# Nanobody mutations at a threonine-rich face of a DUF736 protein

The site on this DUF736 domain-containing protein posed a problem of mixed chemistry. Its strands presented threonines, each with a hydroxyl and a methyl group, among isoleucine and leucine side chains, while a neighbouring loop carried acidic residues. A binder had to cover the nonpolar surface without leaving buried polar groups unpaired. All structures and effects on binding reported here were computed, not measured.

Target sequence: MSTIGTFIRAGDIYTGTLLTLTLNVTVNIVPTDRNSDQGPDYRIYWGSVDCGAAWKRTNEAGRECLSVKIDDPAFPHPIYASLYPDDEPGLFNLVWKRPKG

Starting nanobody (VHH): QVQLQESGGGLVQPGGSLRLSCAASGFTEPLLFMGWVRQAPGEGREWVSAIIESDGSAYYADSVKGRFTIARDNVKNTLYLLMDSLKSDDTAVYYCARITVDYARGGKIYKYWGQGTQVTVSS

Structure prediction before any mutation:
């Protein structure tokens, strides 16, 4: 498992850095229209470019987190990761694990 | 040895202004973001503002947006928080924060805080 991003939350938006060997970019995780029950809970932007989505979920340990999907034409596959709270309030870590298979 | 040192706090009347400074030294790890966190008595810490290193963009909590400005001077390795239109609700200890990453350790994140500087807004 690897931390591939670090985010701060203020209000309803998460802002942070997606950081891998080939990526060092700022992304914003922005809530969707609150009047819609369909689709993701958040959209993910690089600047004005929509590059993903996130869904609220509870993990196997019973903690709330976001399931995050980020995709780009340069990626061989979408990045699927989980955004968890850090021990420091207002700080969040984006955690990625290589899929099996 | 890494160090963050805040200064510029003090007592100010409502509607007044202050400029906080944070001098950084000894950091060798790549920076992810730097900013300001405040803690009022009996409350938890709250991120007030941050600069994201990857693109230089600034972030502000809703409670301070339009009143506070974050800035940095890379030559002096100093982070600033310019606070205008101060309110009693802004009374807190303000901490400078840096979040860094260690690529050699699989992207491990390190969190650094200063000792804090008191801001008091009182009539």
């Amino acid at each position: 498992m690897s931390t591939i991003g670090t985010f701060i939350r203020a209000g309803d938006i998460y802002t942070g850095t997606l950081l891998t060997l080939t990526l060092n970019v700022t992304v914003n995780i922005v809530p969707t229209d609150r009047n819609s029950d369909q689709g993701p809970d958040y959209r993910i932007y690089w600047g004005s470019v929509d590059c993903g989505a996130a869904w609220k979920r509870t993990n196997e340990a019973g903690r709330e987190c976001l399931s995050v999907k980020i995709d780009d034409p340069a990626f061989p596959h979408p990045i699927y990761a989980s955004l968890y709270p850090d021990d420091e309030p207002g700080l969040f870590n984006l955690v990625w694990k290589r899929p099996k298979g | 040895q890494v160090q963050l040192q805040e200064s510029g706090g003090g007592l100010v009347q409502p509607g007044g202004s202050l400029r906080l400074s944070c001098a950084a030294s000894g950091f060798t790890e790549p920076l992810l973001f730097m900013g300001w966190v405040r803690q009022a008595p009996g409350e938890g810490r709250e991120w007030v503002s941050a600069i994201i290193e990857s693109d230089g963009s600034a972030y502000y909590a809703d409670s301070v947006k339009g009143r506070f400005t974050i800035a940095r001077d890379n030559v002096k390795n100093t982070l600033y928080l310019l606070m205008d239109s101060l309110k009693s609700d802004d009374t807190a200890v303000y901490y400078c924060a840096r979040i860094t990453v260690d690529y050699a350790r699989g992207g491990k994140i390190y969190k650094y805080w200063g000792q804090g500087t008191q801001v008091t807004v009182s009539s």

Numbering is sequential along each chain and follows no antibody scheme, and residues are the nanobody's unless assigned to the target. Each candidate was made from, and compared with, the baseline: the best design up to that point, initially the starting nanobody.

## p.Phe33Thr, p.Ser57Arg and p.Ile99Leu

Combining p.Phe33Thr, p.Ser57Arg and p.Ile99Leu left predicted affinity about the same, and the baseline was kept. In CDR1, Phe33 had rested against target Thr6 and Ile8, whereas the smaller threonine held no lasting contact. Arg57 in CDR2 found no stable partner either. Leu99 in CDR3 sat more firmly against target Leu91 than isoleucine had, which may have offset the lost ring.

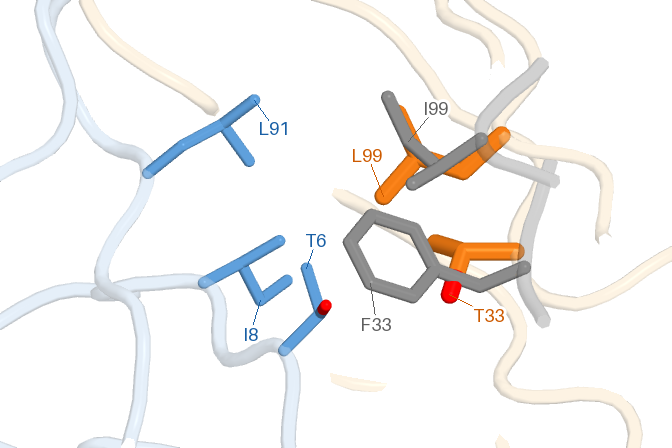
Close-up of p.Phe33Thr and p.Ile99Leu, with old side chains in gray, new ones in orange, and target Thr6, Ile8 and Leu91 in blue. In every panel, a dashed line is a polar contact in that particular model; the text counts only contacts that most of the models share.

## p.Ile52Val

The mutation p.Ile52Val was expected to make little difference to affinity and was not adopted. Ile52 in CDR2 had packed against target Thr15 and Thr26. Valine, one carbon smaller, only grazed these residues and target Thr17, so the looser fit was apparently tolerated.

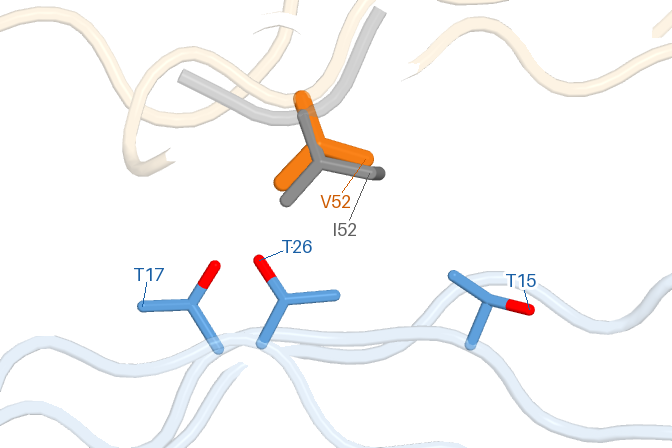
The p.Ile52Val mutation beside target Thr15, Thr17 and Thr26.

## p.Phe33Leu and p.Ile52Arg

Predicted affinity decreased sharply with p.Phe33Leu and p.Ile52Arg. The original residues had covered target Thr6, Ile8, Thr15 and Thr26, but the candidate could not be placed reliably on the target. A long, charged arginine plausibly suited this strand surface poorly, although its effect could not be separated from removal of the ring.

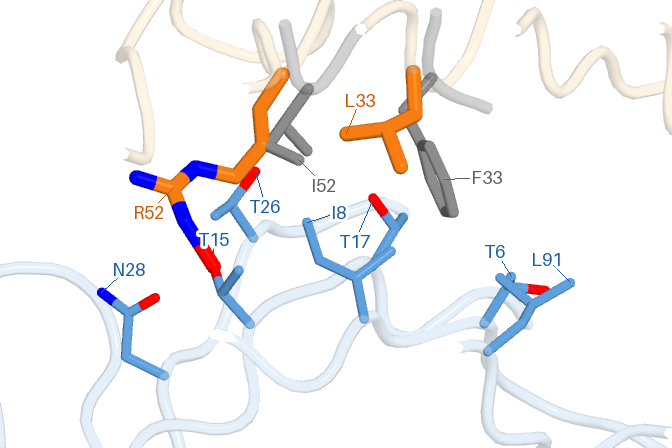
View of p.Ile52Arg and p.Phe33Leu with target Thr6, Ile8, Thr15 and Thr26.

## p.Tyr103Ser and p.Ile109Glu

The CDR3 pair p.Tyr103Ser and p.Ile109Glu was expected to reduce affinity. Tyr103 had leaned on target Leu19, and Ile109 had brushed target Thr6 and Asn93. No dependable binding mode emerged, so the loss of aromatic packing and the addition of a charge at an already acidic site were only possible explanations.

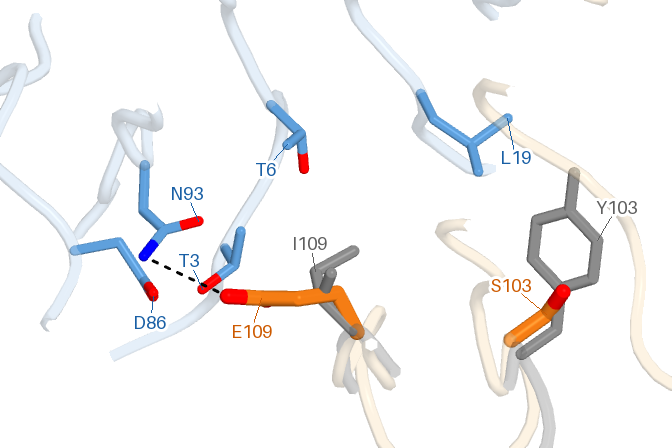
The p.Ile109Glu and p.Tyr103Ser mutations with target Thr6, Leu19, Asp86 and Asn93.

## p.Phe33Lys

On its own, p.Phe33Lys was expected to hurt binding severely. The phenyl ring had lain over target Thr6 and Ile8, and with lysine the arrangement of the complex became uncertain. This uncharged patch probably could not repay the cost of stripping water from an ammonium group.

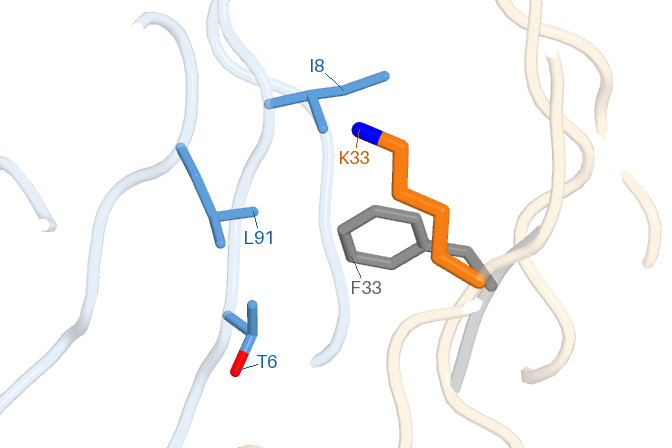
The p.Phe33Lys candidate laid onto the baseline pose, with target Thr6, Ile8 and Leu91.

## p.Tyr59Ile and p.Gly107Leu

Together, p.Tyr59Ile and p.Gly107Leu were expected to enhance affinity greatly, and this candidate became the baseline. Ile59 in CDR2 kept tyrosine's contacts with target Ile8 and Thr15 while giving up target Ala10. In CDR3, Leu107 reached target Thr20, where glycine had made no lasting contact. Both offered aliphatic surface to match the target's methyl groups, but this comparison could not divide the credit.

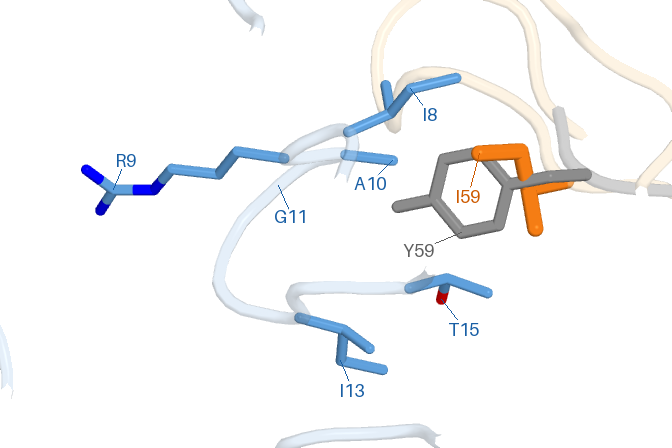
Close-up of p.Tyr59Ile near target Ile8, Ala10 and Thr15.

## p.Ser54Asp

With p.Ser54Asp, predicted affinity decreased. Ser54 in CDR2 had touched target Asn24 and Val25 and hydrogen-bonded to both the backbone and side chain of target Thr26. Aspartate preserved those bonds but lost target Asn24, and neighbouring Asp55 lost its own bond to target Thr26. Repulsion between adjacent carboxylates may have disturbed the loop.

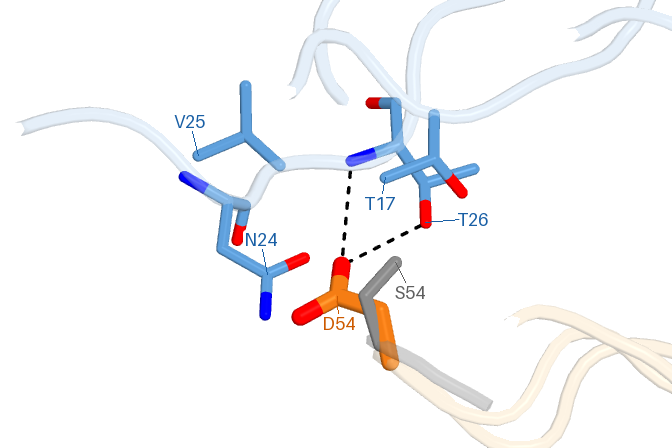
The p.Ser54Asp mutation alongside target Asn24, Val25 and Thr26.

## p.Ile59Tyr, p.Ile99Gly and p.Arg105Ala

A large decrease in predicted affinity followed p.Ile59Tyr, p.Ile99Gly and p.Arg105Ala. The nanobody shifted, and Tyr59 met target Ile13 instead of target Ile8 and Thr15. Ile52 also left target Thr15, and Tyr103 left target Leu19. Ile99 had only skimmed target Leu91 and Arg105 had no regular partner, so any harm from those positions may have been indirect, perhaps through glycine loosening CDR3.

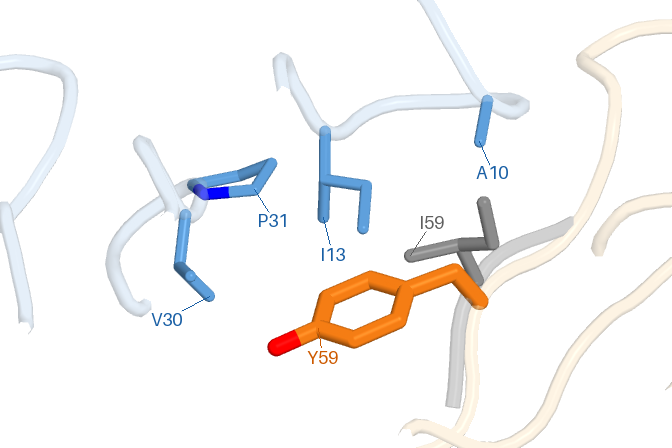
View of p.Ile59Tyr with target Ala10, Ile13, Val30 and Pro31, the baseline laid onto the new pose.

## p.Ile52Phe, p.Ile59Tyr and p.Leu107Pro

The candidate carrying p.Ile52Phe, p.Ile59Tyr and p.Leu107Pro had decreased predicted affinity. Phe52 added target Gly16 to the existing contacts, Tyr59 exchanged target Thr15 for target Ala10, and Pro107 no longer reached target Thr20. These losses, or proline's restriction of the backbone, may have outweighed anything gained from the broader side chain at position 52.

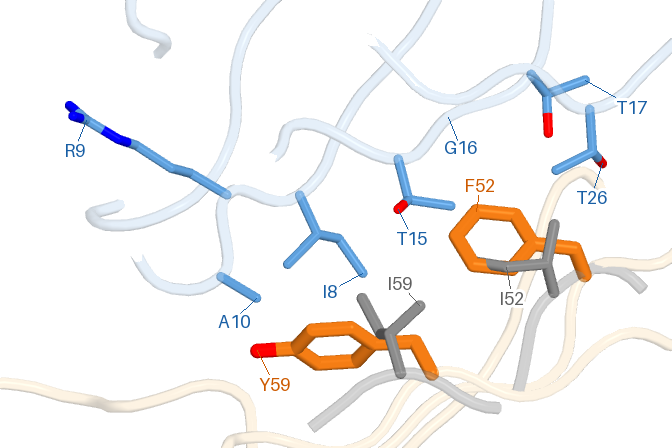
The p.Ile52Phe and p.Ile59Tyr mutations with target Ile8, Ala10, Thr15, Gly16 and Thr26.

## p.Asp55Thr

The single mutation p.Asp55Thr was expected to hurt binding. Threonine stayed against target Thr26 but did not reproduce aspartate's hydrogen bond. Ser54 lost its bond to that residue's backbone and its contact with target Asn24, while Tyr103 parted from target Leu19. Asp62 also came close to the like-charged target Asp12. This spread suggested that Asp55 helped to position residues beyond itself.

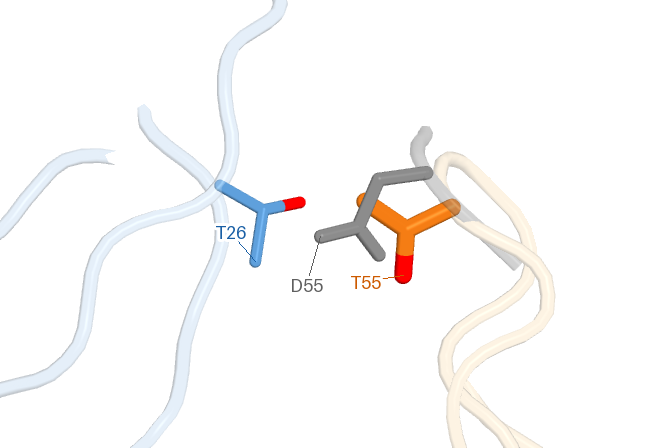
Close-up of p.Asp55Thr at target Thr26.

## p.Asp55Asn and p.Leu107Val

Predicted affinity decreased when p.Asp55Asn was paired with p.Leu107Val. Although similar to aspartate in shape, asparagine made no hydrogen bond to target Thr26, and Ser54 again lost its backbone bond. The shorter Val107 gave up target Thr20 for marginal contact with target Thr3 and Leu19. Either the weaker acceptor or the reduced reach could have been responsible.

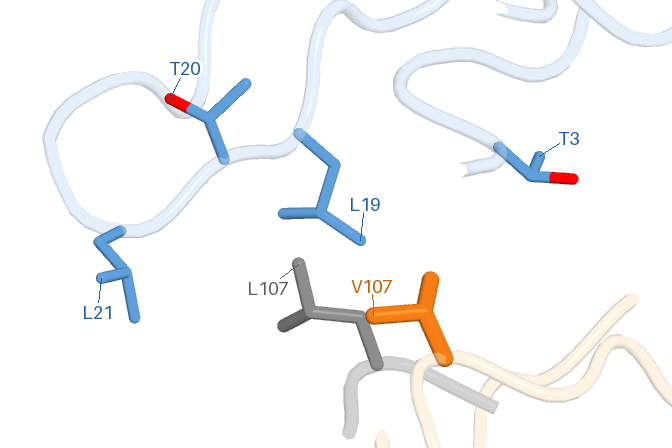
The p.Leu107Val mutation near target Thr3, Leu19, Thr20 and Leu21.

## p.Phe33Tyr, p.Ile52Phe and p.Ile59Tyr

The combination of p.Phe33Tyr, p.Ile52Phe and p.Ile59Tyr was expected to help binding, and all three were carried into a new baseline. Tyr33 kept the ring over target Thr6 and Ile8 and added a hydrogen bond to the threonine. Phe52 spanned target Ile8, Thr15, Gly16 and Thr26. Tyr59 extended its packing to target Ala10 and Ile13 and bonded to their backbone, while Ile109 settled against target Thr6. No single mutation could be credited from this comparison.

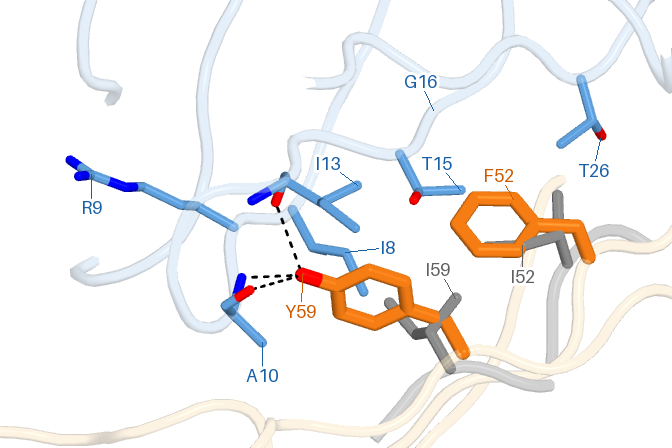
View of p.Ile59Tyr and p.Ile52Phe among target Ile8, Ala10, Ile13, Thr15, Gly16 and Thr26.

## p.Leu32Asp, p.Asp55Ser and p.Ile99Val

Introducing p.Leu32Asp, p.Asp55Ser and p.Ile99Val was expected to reduce affinity substantially. Position 32 in CDR1 traded nonpolar contact with target Leu19 for a hydrogen bond to target Thr17. Ser55 lost the bond to target Thr26, and Val99 fell out of contact. Ser54 also withdrew from target Val25, and Leu107 from target Leu19. The new bond apparently could not compensate for these scattered losses.

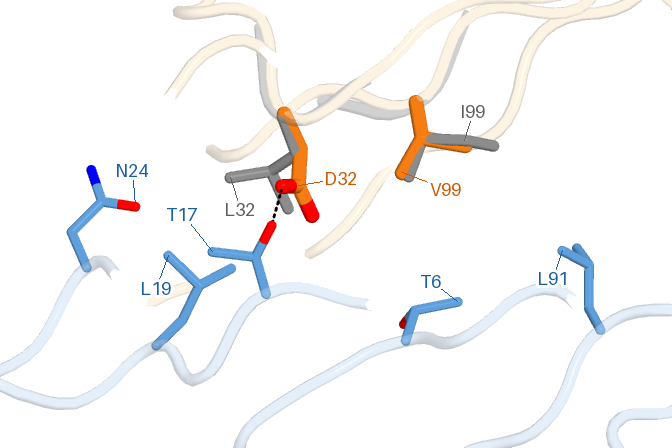
The p.Leu32Asp and p.Ile99Val mutations with target Thr6, Thr17, Leu19 and Leu91.

## p.Tyr59Phe

Predicted affinity was essentially unchanged by p.Tyr59Phe, so the baseline stood. Removing the hydroxyl eliminated the backbone hydrogen bonds to target Ala10 and Ile13, leaving the ring against target Ile8 and Ala10. Those bonds seemed to contribute little overall, perhaps because they merely replaced bonds to water.

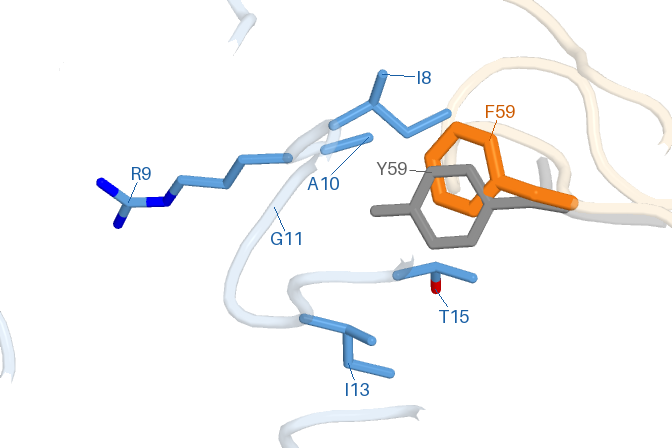
Close-up of p.Tyr59Phe with target Ile8, Ala10, Ile13 and Thr15.

## p.Tyr33Lys and p.Asp55Gln

With p.Tyr33Lys and p.Asp55Gln, predicted affinity decreased steeply. The replaced residues had hydrogen-bonded to target Thr6 and Thr26, respectively, and the candidate's placement was too uncertain to assign new contacts. The result agreed with the earlier lysine at position 33, although glutamine may have contributed.

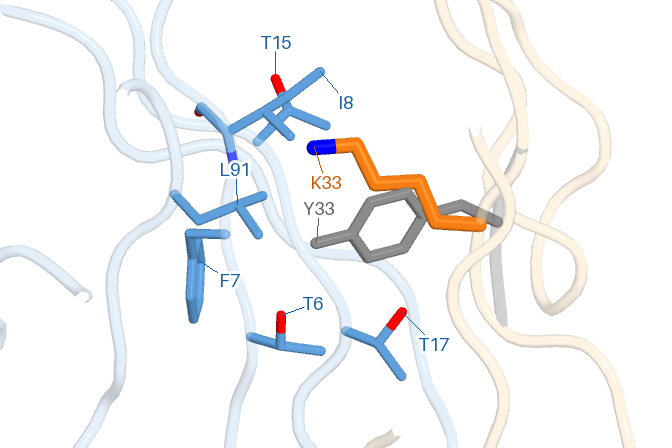
The p.Tyr33Lys mutation, with the candidate laid onto the baseline pose, near target Thr6, Ile8 and Leu91.

## p.Tyr59Ile

Made alone, p.Tyr59Ile was expected to enhance affinity, and it entered the baseline. Isoleucine retained packing against target Ile8 and Thr15 but gave up tyrosine's contacts and backbone bonds with target Ala10 and Ile13. The contacts alone did not explain the gain; a compact, branched side chain may simply have fitted with less strain. The result also implied that the earlier gain with three aromatic residues came from Tyr33, Phe52 or both.

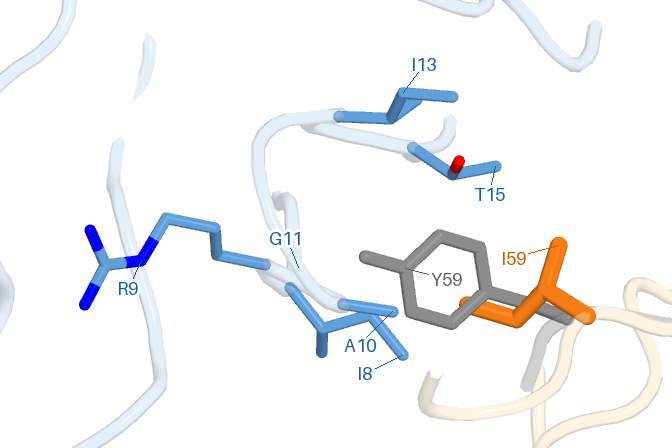
The p.Tyr59Ile mutation beside target Ile8, Ala10, Ile13 and Thr15.

## p.Ser54Leu, p.Asp55Ser and p.Ile109Thr

Jointly, p.Ser54Leu, p.Asp55Ser and p.Ile109Thr were expected to hurt binding badly. Leu54 lay against target Asn24 and Ser55 scarcely reached target Thr26, so neither supplied the former hydrogen bonds. Position 109 left target Thr6 for a glancing contact with target Leu19. Loss of the CDR2 polar network was a likely cause, though it was not isolated.

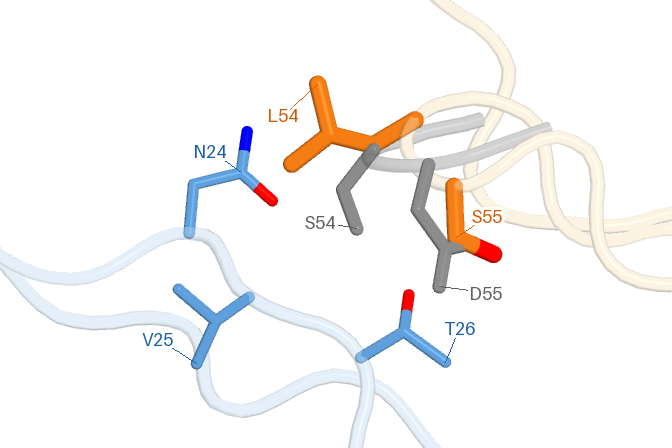
View of p.Ser54Leu and p.Asp55Ser along target Asn24, Val25 and Thr26.

## p.Lys111His

The CDR3 mutation p.Lys111His was expected to be roughly neutral for affinity and was not retained. Histidine lost the salt bridge to target Asp86, stayed against target Leu91 and gained contact with target Glu88. Either the new packing compensated, or the ion pair was worth little, as is common near solvent.

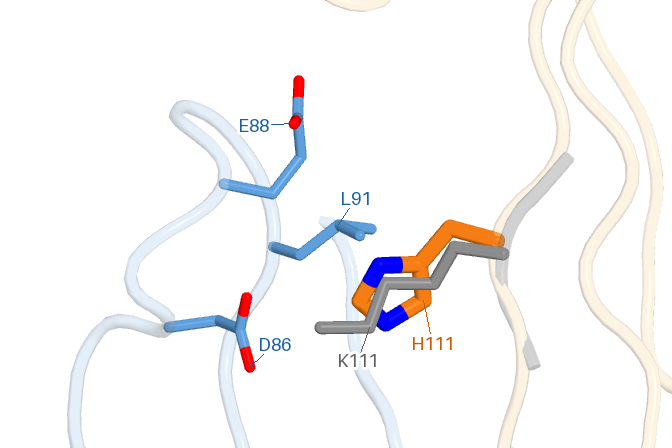
Close-up of p.Lys111His with target Asp86, Glu88 and Leu91.

## p.Tyr33Phe and p.Ser54Pro

Pairing p.Tyr33Phe with p.Ser54Pro greatly decreased predicted affinity. Phe33 kept its packing and added target Leu91 but could not hydrogen-bond to target Thr6, which Ile109 also left. Pro54 touched target Asn24 and Val25 without bonding to target Thr26. Proline has neither a hydroxyl nor a backbone NH, making it a plausible cause, but the loss at position 33 may also have mattered.

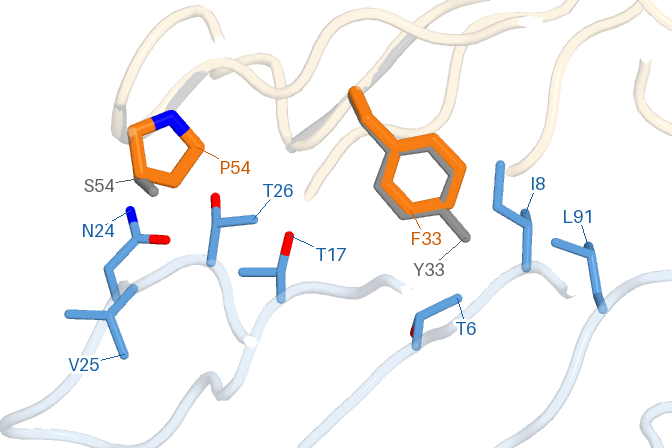
The p.Tyr33Phe and p.Ser54Pro mutations with target Thr6, Ile8, Asn24, Val25, Thr26 and Leu91.

## The resulting design

The best design overall came from the single p.Tyr59Ile mutation. It differed from the start by p.Phe33Tyr, p.Ile52Phe, p.Tyr59Ile and p.Gly107Leu, and it had a confidently modelled interface and far higher predicted affinity.

Final sequence: QVQLQESGGGLVQPGGSLRLSCAASGFTEPLLYMGWVRQAPGEGREWVSAIFESDGSAIYADSVKGRFTIARDNVKNTLYLLMDSLKSDDTAVYYCARITVDYARGLKIYKYWGQGTQVTVSS

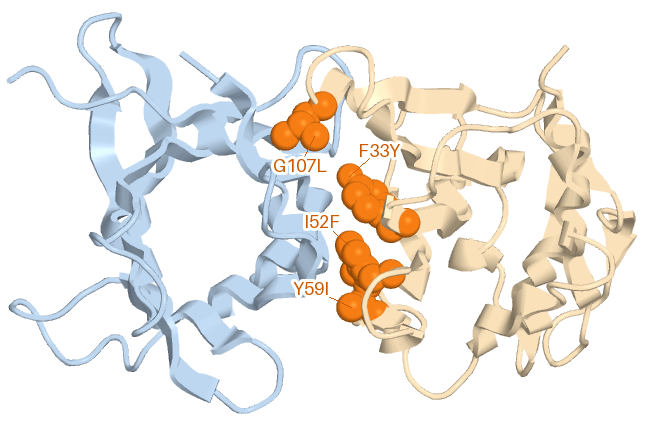
The whole final complex, with the target in pale blue, the nanobody in pale orange and side chains that differ from the start as orange spheres.

## What the predictions favored

The predictions favored broad coverage of target Ile8 and its surrounding threonines. The best arrangement placed a hydroxyl-bearing ring, Tyr33, at target Thr6, a nonpolar ring at position 52, and isoleucine in preference to tyrosine at position 59. Beside this patch, the small hydroxyl side chain of Ser54 and the carboxylate of Asp55 held target Thr26 through hydrogen bonds. Every candidate that altered either residue had lower predicted affinity.

Aliphatic Leu32, Val101 and Leu107 covered target Leu19, with Leu107 extending to target Thr20 and Ile109 meeting target Thr6, although none was tested alone. Framework residues Arg45, Trp47 and Trp113 engaged the loop around target Glu88 and Gly90 but were never varied. The salt bridge from Lys111 appeared replaceable.

The predictions argued against lysine at position 33, aspartate at 54 and threonine at 55. Less directly, combined mutations cautioned against charge at positions 32, 52 and 109, leucine or proline at 54, glycine at 99, and valine or proline at 107. Overall, they favored close nonpolar packing across the strands, with the hydrogen bonds to target Thr26 kept intact.